Researcher: The binder covers a helix of the target, a dTTP/UTP pyrophosphatase from a Saprospiraceae bacterium, along with the loop before it and a nearby strand.

Target: MITKCILGSQSPRRQELMTLMGIPFEVRVSDVEENFPENMDVRTVAEFLAIKKANSLIPSLQEHEILITADSTVICNNAIYNKPADEQDAIRILKELSGKKHEVITGVWIGDKNLGESFSEKTYVTFSPLSHDKIEYYIKNYQPFDKAGAYGIQDWFGLTCVTEIQGSYTNVMGLPTHLVYEKLQKYFKLNS

Starting minibinder: DDEELRALARRNGVAYEDYVAYRERLRDAEDEEEAEEAREEFVRVLAEAVEEYIARRERLERQ

The predicted pose of the binder on its target:
């Protein structure tokens, strides 16, 4: 019986990372809401949401299937920065992150129909000071509305506005690939 | 058997039986208020399971 990975994410970046790791996968969509308790520690939220997605998908798993779910949060000053609702929200988010170090935490759940585990990884990202014109240029030309924190690390913003990354680059993209690859070893043979 | 699997799931932050109950409440909800109540209850139950799981993991890592 051949083990098969199910990626519980429609994120193009997570799908790209799975491909680059050399892991064949199928996408299976989770339809759970992204809500979480108001009083939850903001640094736990990504792992909580990854687990919540796993809960919705586990009932559909077959015996040979391994599920991977993930969620990423952008945190600055103990506040979570979601995907922007519109252009004005994106402007607000980038102005608030301007010139500061923020945290990106990705939570992951990996398991089969019987048992799994979750974990999270934190990466610090520092922005240069951002002029209003630079923010407007980025939003108009790159439309970062599908990204928490209103930016992509691998696009023009990452090349021109990020001065430091402490931790994993791929964690900022949406998966801590080193940890994911390591954890998958228990389910099937990977190059190690 | 089923009890061991349920206990194991709760140890890993999974609340499968509670998820099933929540889906049934959503299906049976007569209005949006009842649907919201079902969503909030599941979030509360899952948060408790996740907090217990993380606390247990951290305790084991200190040993």
């Amino acid at each position: 019986m051949i083990t098969k990975c199910i990626l519980g994410s429609q994120s193009p970046r997570r799908q790209e990372l799975m491909t680059l790791m050399g892991i064949p996968f199928e996408v299976r969509v989770s339809d759970v809401e992204e809500n979480f308790p108001e009083n939850m520690d903001v640094r736990t939220v990504a792992e909580f949401l990854a687990i919540k997605k796993a809960n919705s998908l586990i009932p559909s798993l077959q015996e040979h299937e391994i599920l991977i779910t993930a969620d990423s949060t952008v945190i600055c000053n103990n506040a979570i920065y979601n995907k922007p609702a519109d252009e004005q929200d994106a402007i607000r988010i980038l102005k608030e992150l301007s010139g500061k170090k923020h945290e990106v935490i990705t939570g992951v759940w990996i398991g089969d129909k019987n048992l799994g585990e979750s974990f999270s990884e934190k990466t610090y990202v520092t922005f240069s000071p951002l002029s209003h014109d630079k923010i407007e240029y980025y939003i108009k030309n790159y439309q970062p509305f599908d990204k928490a924190g209103a930016y992509g690390i691998q696009d023009w913003f990452g090349l021109t506005c990020v001065t430091e990354i402490q931790g994993s680059y791929t964690n900022v993209m949406g998966l801590p690939t080193h940890l994911v690859y390591e954890k998958l070893q228990k389910y099937f043979k990977l190059n190690s | 058997d089923d009890e061991e699997l349920r206990a194991l799931a709760r140890r890993n932050g999974v609340a499968y039986e509670d998820y099933v109950a929540y889906r049934e409440r959503l299906r049976d909800a007569e209005d949006e208020e009842e649907a919201e109540e079902a969503r909030e209850e599941f979030v509360r139950v899952l948060a408790e399971a996740v907090e217990e799981y993380i606390a247990r993991r951290e305790r084991l890592e200190r040993q």

Modeller: Every structure and binding effect we discuss is computed, not measured. Most of the starting contacts come from the binder's third helix.

Researcher: Any predicted binding penalty from the replacement E51M in the binder?

Modeller: Yes, a large one. E51, in helix 3, only grazes the target's M40, yet with methionine the binder has no reliable placement. That faint contact doesn't explain the loss.

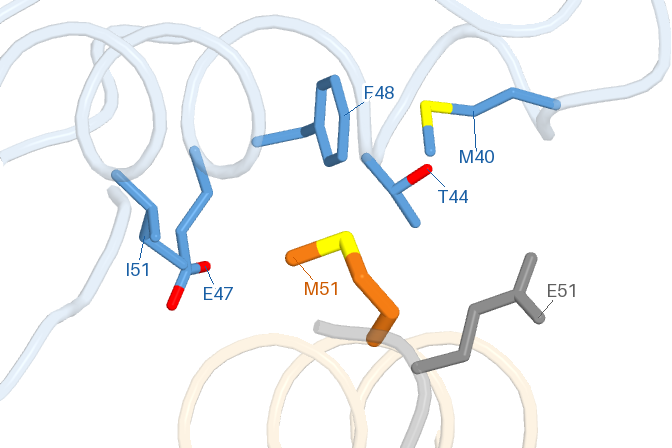
E51M near the target's M40, T44 and F48, with the old side chain gray, the new one orange and target residues blue. Each close-up shows one of several predicted models, with close polar atoms joined by dashes; the text follows the consensus of the predictions, so the two can differ.

Researcher: Sort V43Q with I54L into a predicted bin: stronger binder, weaker binder, or no change.

Modeller: Much weaker, in the prediction. In helix 3, V43 rests against the target's F36 and P37, and I54 against its T44 and E47. The mutant has no dependable pose, and neither replacement can be blamed alone.

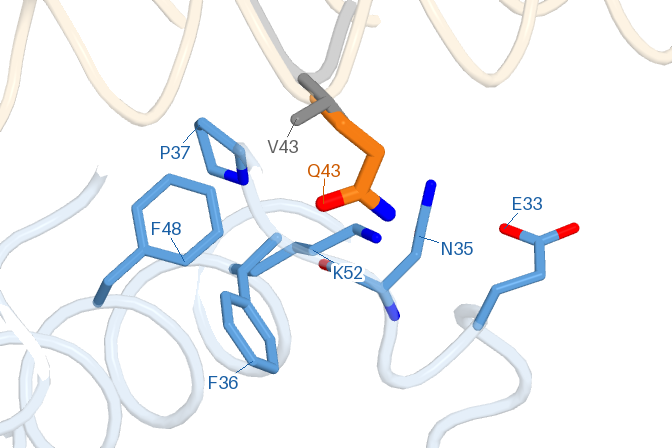
V43Q, laid onto the earlier pose, near the target's F36, P37 and K52.

Researcher: Does L8I with V43E tend to improve or spoil predicted binding?

Modeller: It tends to improve it, and this becomes the working design. Position 8, in helix 1, has no steady target contact either way. The pose shifts, and E43 trades valine's contacts for the target's F48 and a salt bridge with its K52. The binder's R11 gains the target's I58 and its E51 gains T44, while its L46 loses K52. Charge pairing plausibly helps, though the replacements come together.

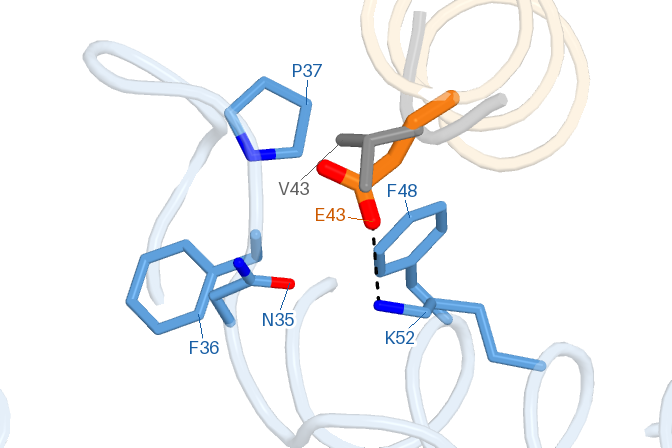
V43E among the target's F36, P37, F48 and K52.

Researcher: Do A47L and I54L together carry a penalty?

Modeller: A heavy predicted one, with no trustworthy pose. The binder's A47, in helix 3, nestles against the target's P37, M40 and F48, where leucine may not fit. But I54L is present again and could be responsible.

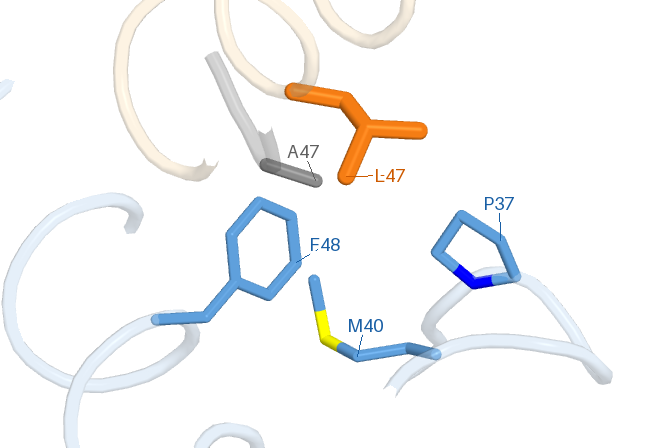
A47L beside the target's P37, M40 and F48.

Researcher: Which bin for L46W with R57H?

Modeller: A far weaker predicted binder, without a settled placement. In helix 3, L46 lies against the target's F48, while R57 makes a salt bridge with its E47 and a hydrogen bond to its S118 backbone. Tryptophan may crowd the surface, and histidine lacks arginine's reach and steady charge. Either could matter.

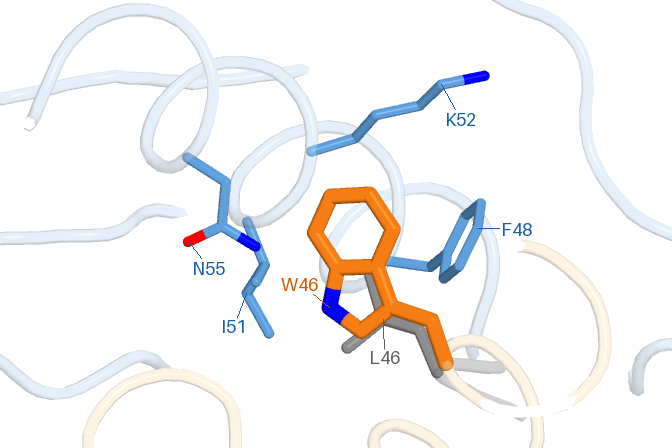
L46W near the target's F48, I51, K52 and N55.

Researcher: Could you tell me whether Y53M helps or hurts?

Modeller: It helps predicted binding and joins the working design. Y53, in helix 3, hydrogen-bonds to the target's S118 backbone, whereas methionine only brushes the target's E47, I51 and S118. Evidently that bond is dispensable, and a flexible chain may fit more easily than a ring.

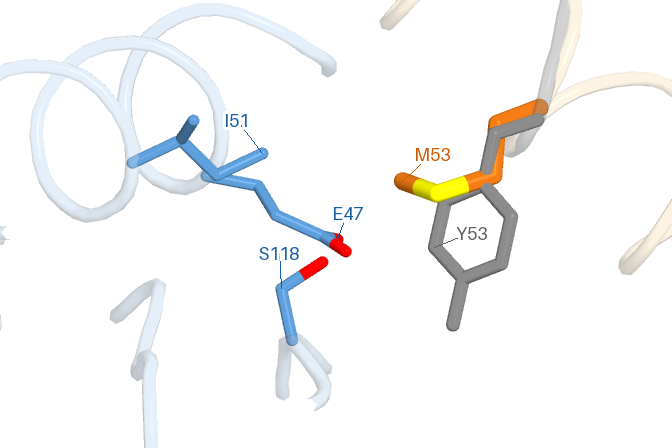
Y53M near the target's E47, I51 and S118.

Researcher: Is there a cost to N12F?

Modeller: Yes, predicted binding weakens. N12, in helix 1, hydrogen-bonds to the target's N55. Phenylalanine still leans on N55 but cannot make that bond, which probably explains the loss.

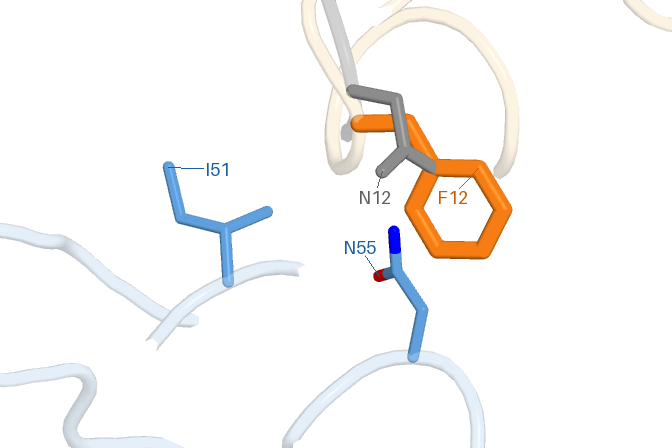
N12F beside the target's I51 and N55.

Researcher: Stronger, weaker or unchanged with E43Y?

Modeller: Weaker, as modelled. Tyrosine lies against the target's F48 and K52 but gives up glutamate's salt bridge with K52. Charge seems worth more here than an aromatic surface.

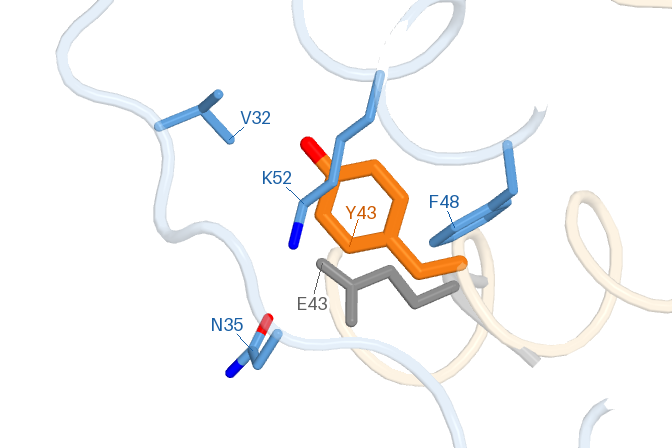
E43Y near the target's F48 and K52.

Researcher: Does M53F tend to improve or spoil binding?

Modeller: It spoils predicted binding badly. Phenylalanine skims the target's E47 and S118 and loses methionine's light touch on I51. Both rings at this position trail methionine, suggesting that flexibility matters, though such faint contacts hardly explain so large a drop.

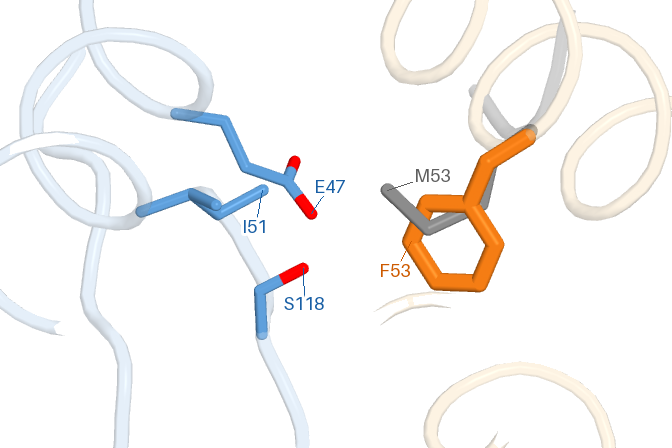
M53F near the target's E47, I51 and S118.

Researcher: Any penalty from N12F with E36R?

Modeller: Yes, a predicted penalty. F12 now meets the target's I51, N55 and I58, but the hydrogen bond is gone. The binder's position 36, in helix 3, makes no steady contact before or after. N12F hurts by itself, so it may account for this.

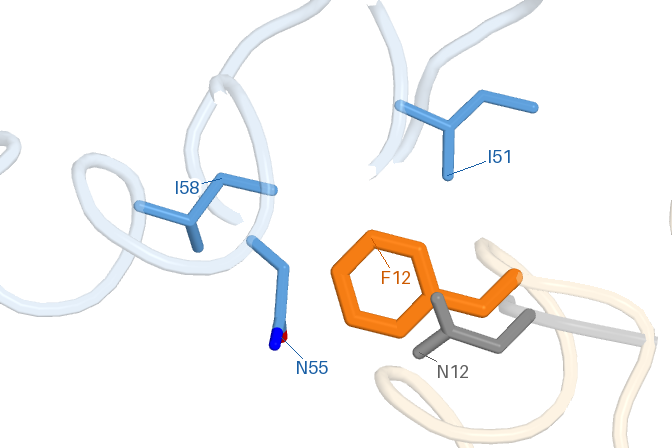
N12F among the target's I51, N55 and I58.

Researcher: Where would you sort E61L?

Modeller: Essentially no predicted change, so it isn't kept. Neither side chain, near the end of helix 3, steadily touches the target. The binder's E43 loses some packing against the target's K52, at no evident cost.

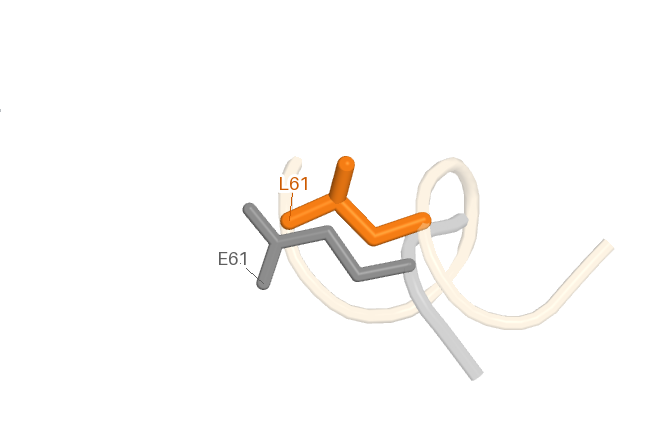
E61L, with no target residue close enough to draw.

Researcher: Would E43K improve binding or spoil it?

Modeller: It is predicted to spoil it severely, leaving no credible pose. Lysine puts a positive charge where glutamate pairs with the target's K52, so repulsion is the likely cause.

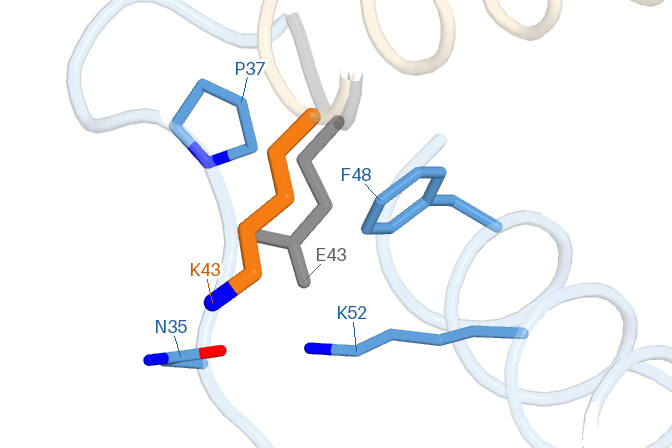
E43K, laid onto the earlier pose, near the target's F48 and K52.

Researcher: Do R44M and I54N bring a penalty?

Modeller: A large one, computationally. In helix 3, M44 keeps arginine's contact with the target's P37, while N54 keeps the target's T44 but loses E47. The binder's V50 moves from the target's I51 to E47, and its E51 gains D41. Polar asparagine may pack less well than isoleucine, but R44M could contribute.

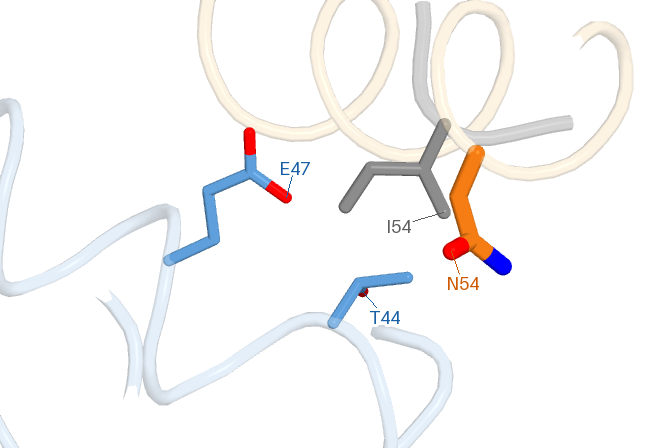
I54N beside the target's T44 and E47.

Researcher: And the bin for F42Y?

Modeller: A stronger predicted binder, and the new working design. The replacement adds a hydroxyl in helix 3, but neither ring steadily contacts the target, so the contacts leave the gain unexplained.

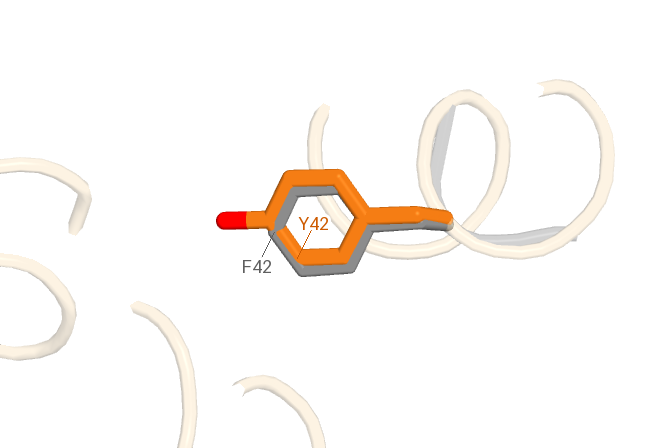
F42Y, with no target residue close enough to draw.

Researcher: Please tell me whether N12F with A15N helps or hurts.

Modeller: It hurts predicted binding. F12 gives up the hydrogen bond to the target's N55 and lands on its W109, L115, G116 and E117. Position 15, in a binder loop, stays out of steady contact. The binder's Y19 and Y42 pick up N55 and its L46 regains K52, while its R11 and R44 lose the target's I58 and P37. These new contacts apparently don't make up for the lost ones.

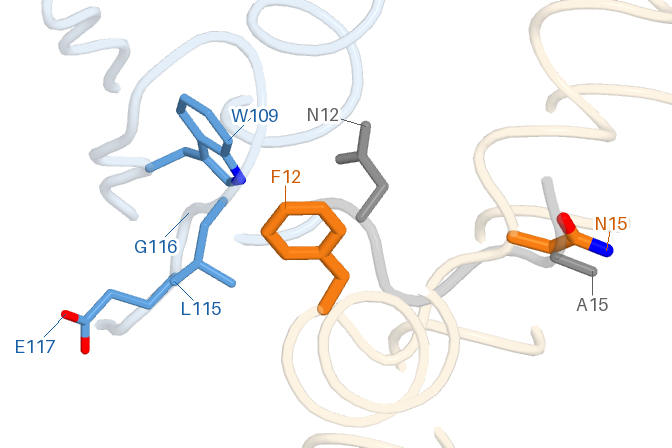
N12F and A15N, with the old binder laid onto the new pose, and the target's W109, L115, G116 and E117.

Researcher: Any binding penalty from L46G?

Modeller: Yes, a steep predicted one. Leucine sits against the target's F48, which glycine scarcely reaches. The target's P37 also loses the binder's R44 and gains its E43. Glycine removes hydrophobic surface and may loosen the helix too.

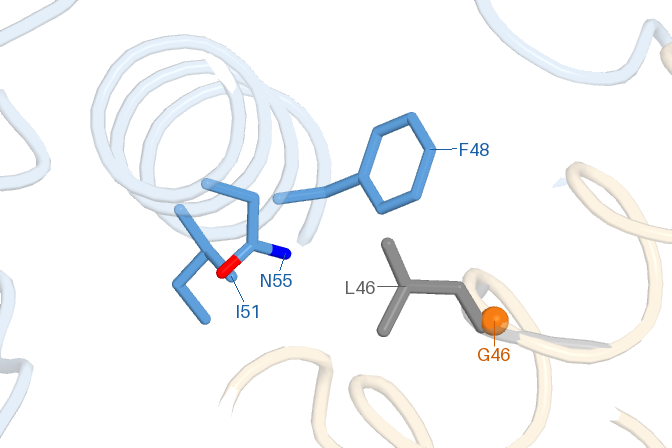
L46G near the target's F48, I51 and N55.

Researcher: Which design comes out best?

Modeller: The one carrying L8I, F42Y, V43E and Y53M. It is predicted to bind far better than the start, with a confidently modelled interface.

Final design: DDEELRAIARRNGVAYEDYVAYRERLRDAEDEEEAEEAREEYERVLAEAVEEMIARRERLERQ

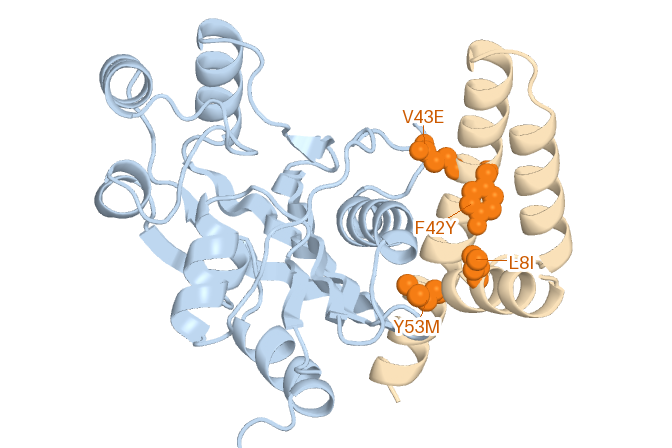
The final complex, with the target pale blue, the binder pale orange and side chains that differ from the start as orange spheres.

Researcher: So what does this target want from a binder?

Modeller: The predictions favor a helix with a hydrophobic face over the target's P37, M40, F48 and I51, supplied by the binder's L46, small A47 and V50. Beside these, I54 covers the target's T44 and E47, though its replacements never appear alone.

Around that face, they favor polar partners: E43 for the target's K52, N12 for its N55, and E51, which ends up hydrogen-bonded to its D41 backbone. R57 keeps its links to the target's E47 and S118, though it is never changed by itself. Flexible methionine is preferred at binder position 53, and tyrosine at 42 for reasons that remain unclear.

In the binder, they argue against lysine or tyrosine at 43, phenylalanine at 12 or 53, glycine at 46 and methionine at 51. Extra bulk at 46 or 47 is also suspect, but that evidence comes only from paired replacements.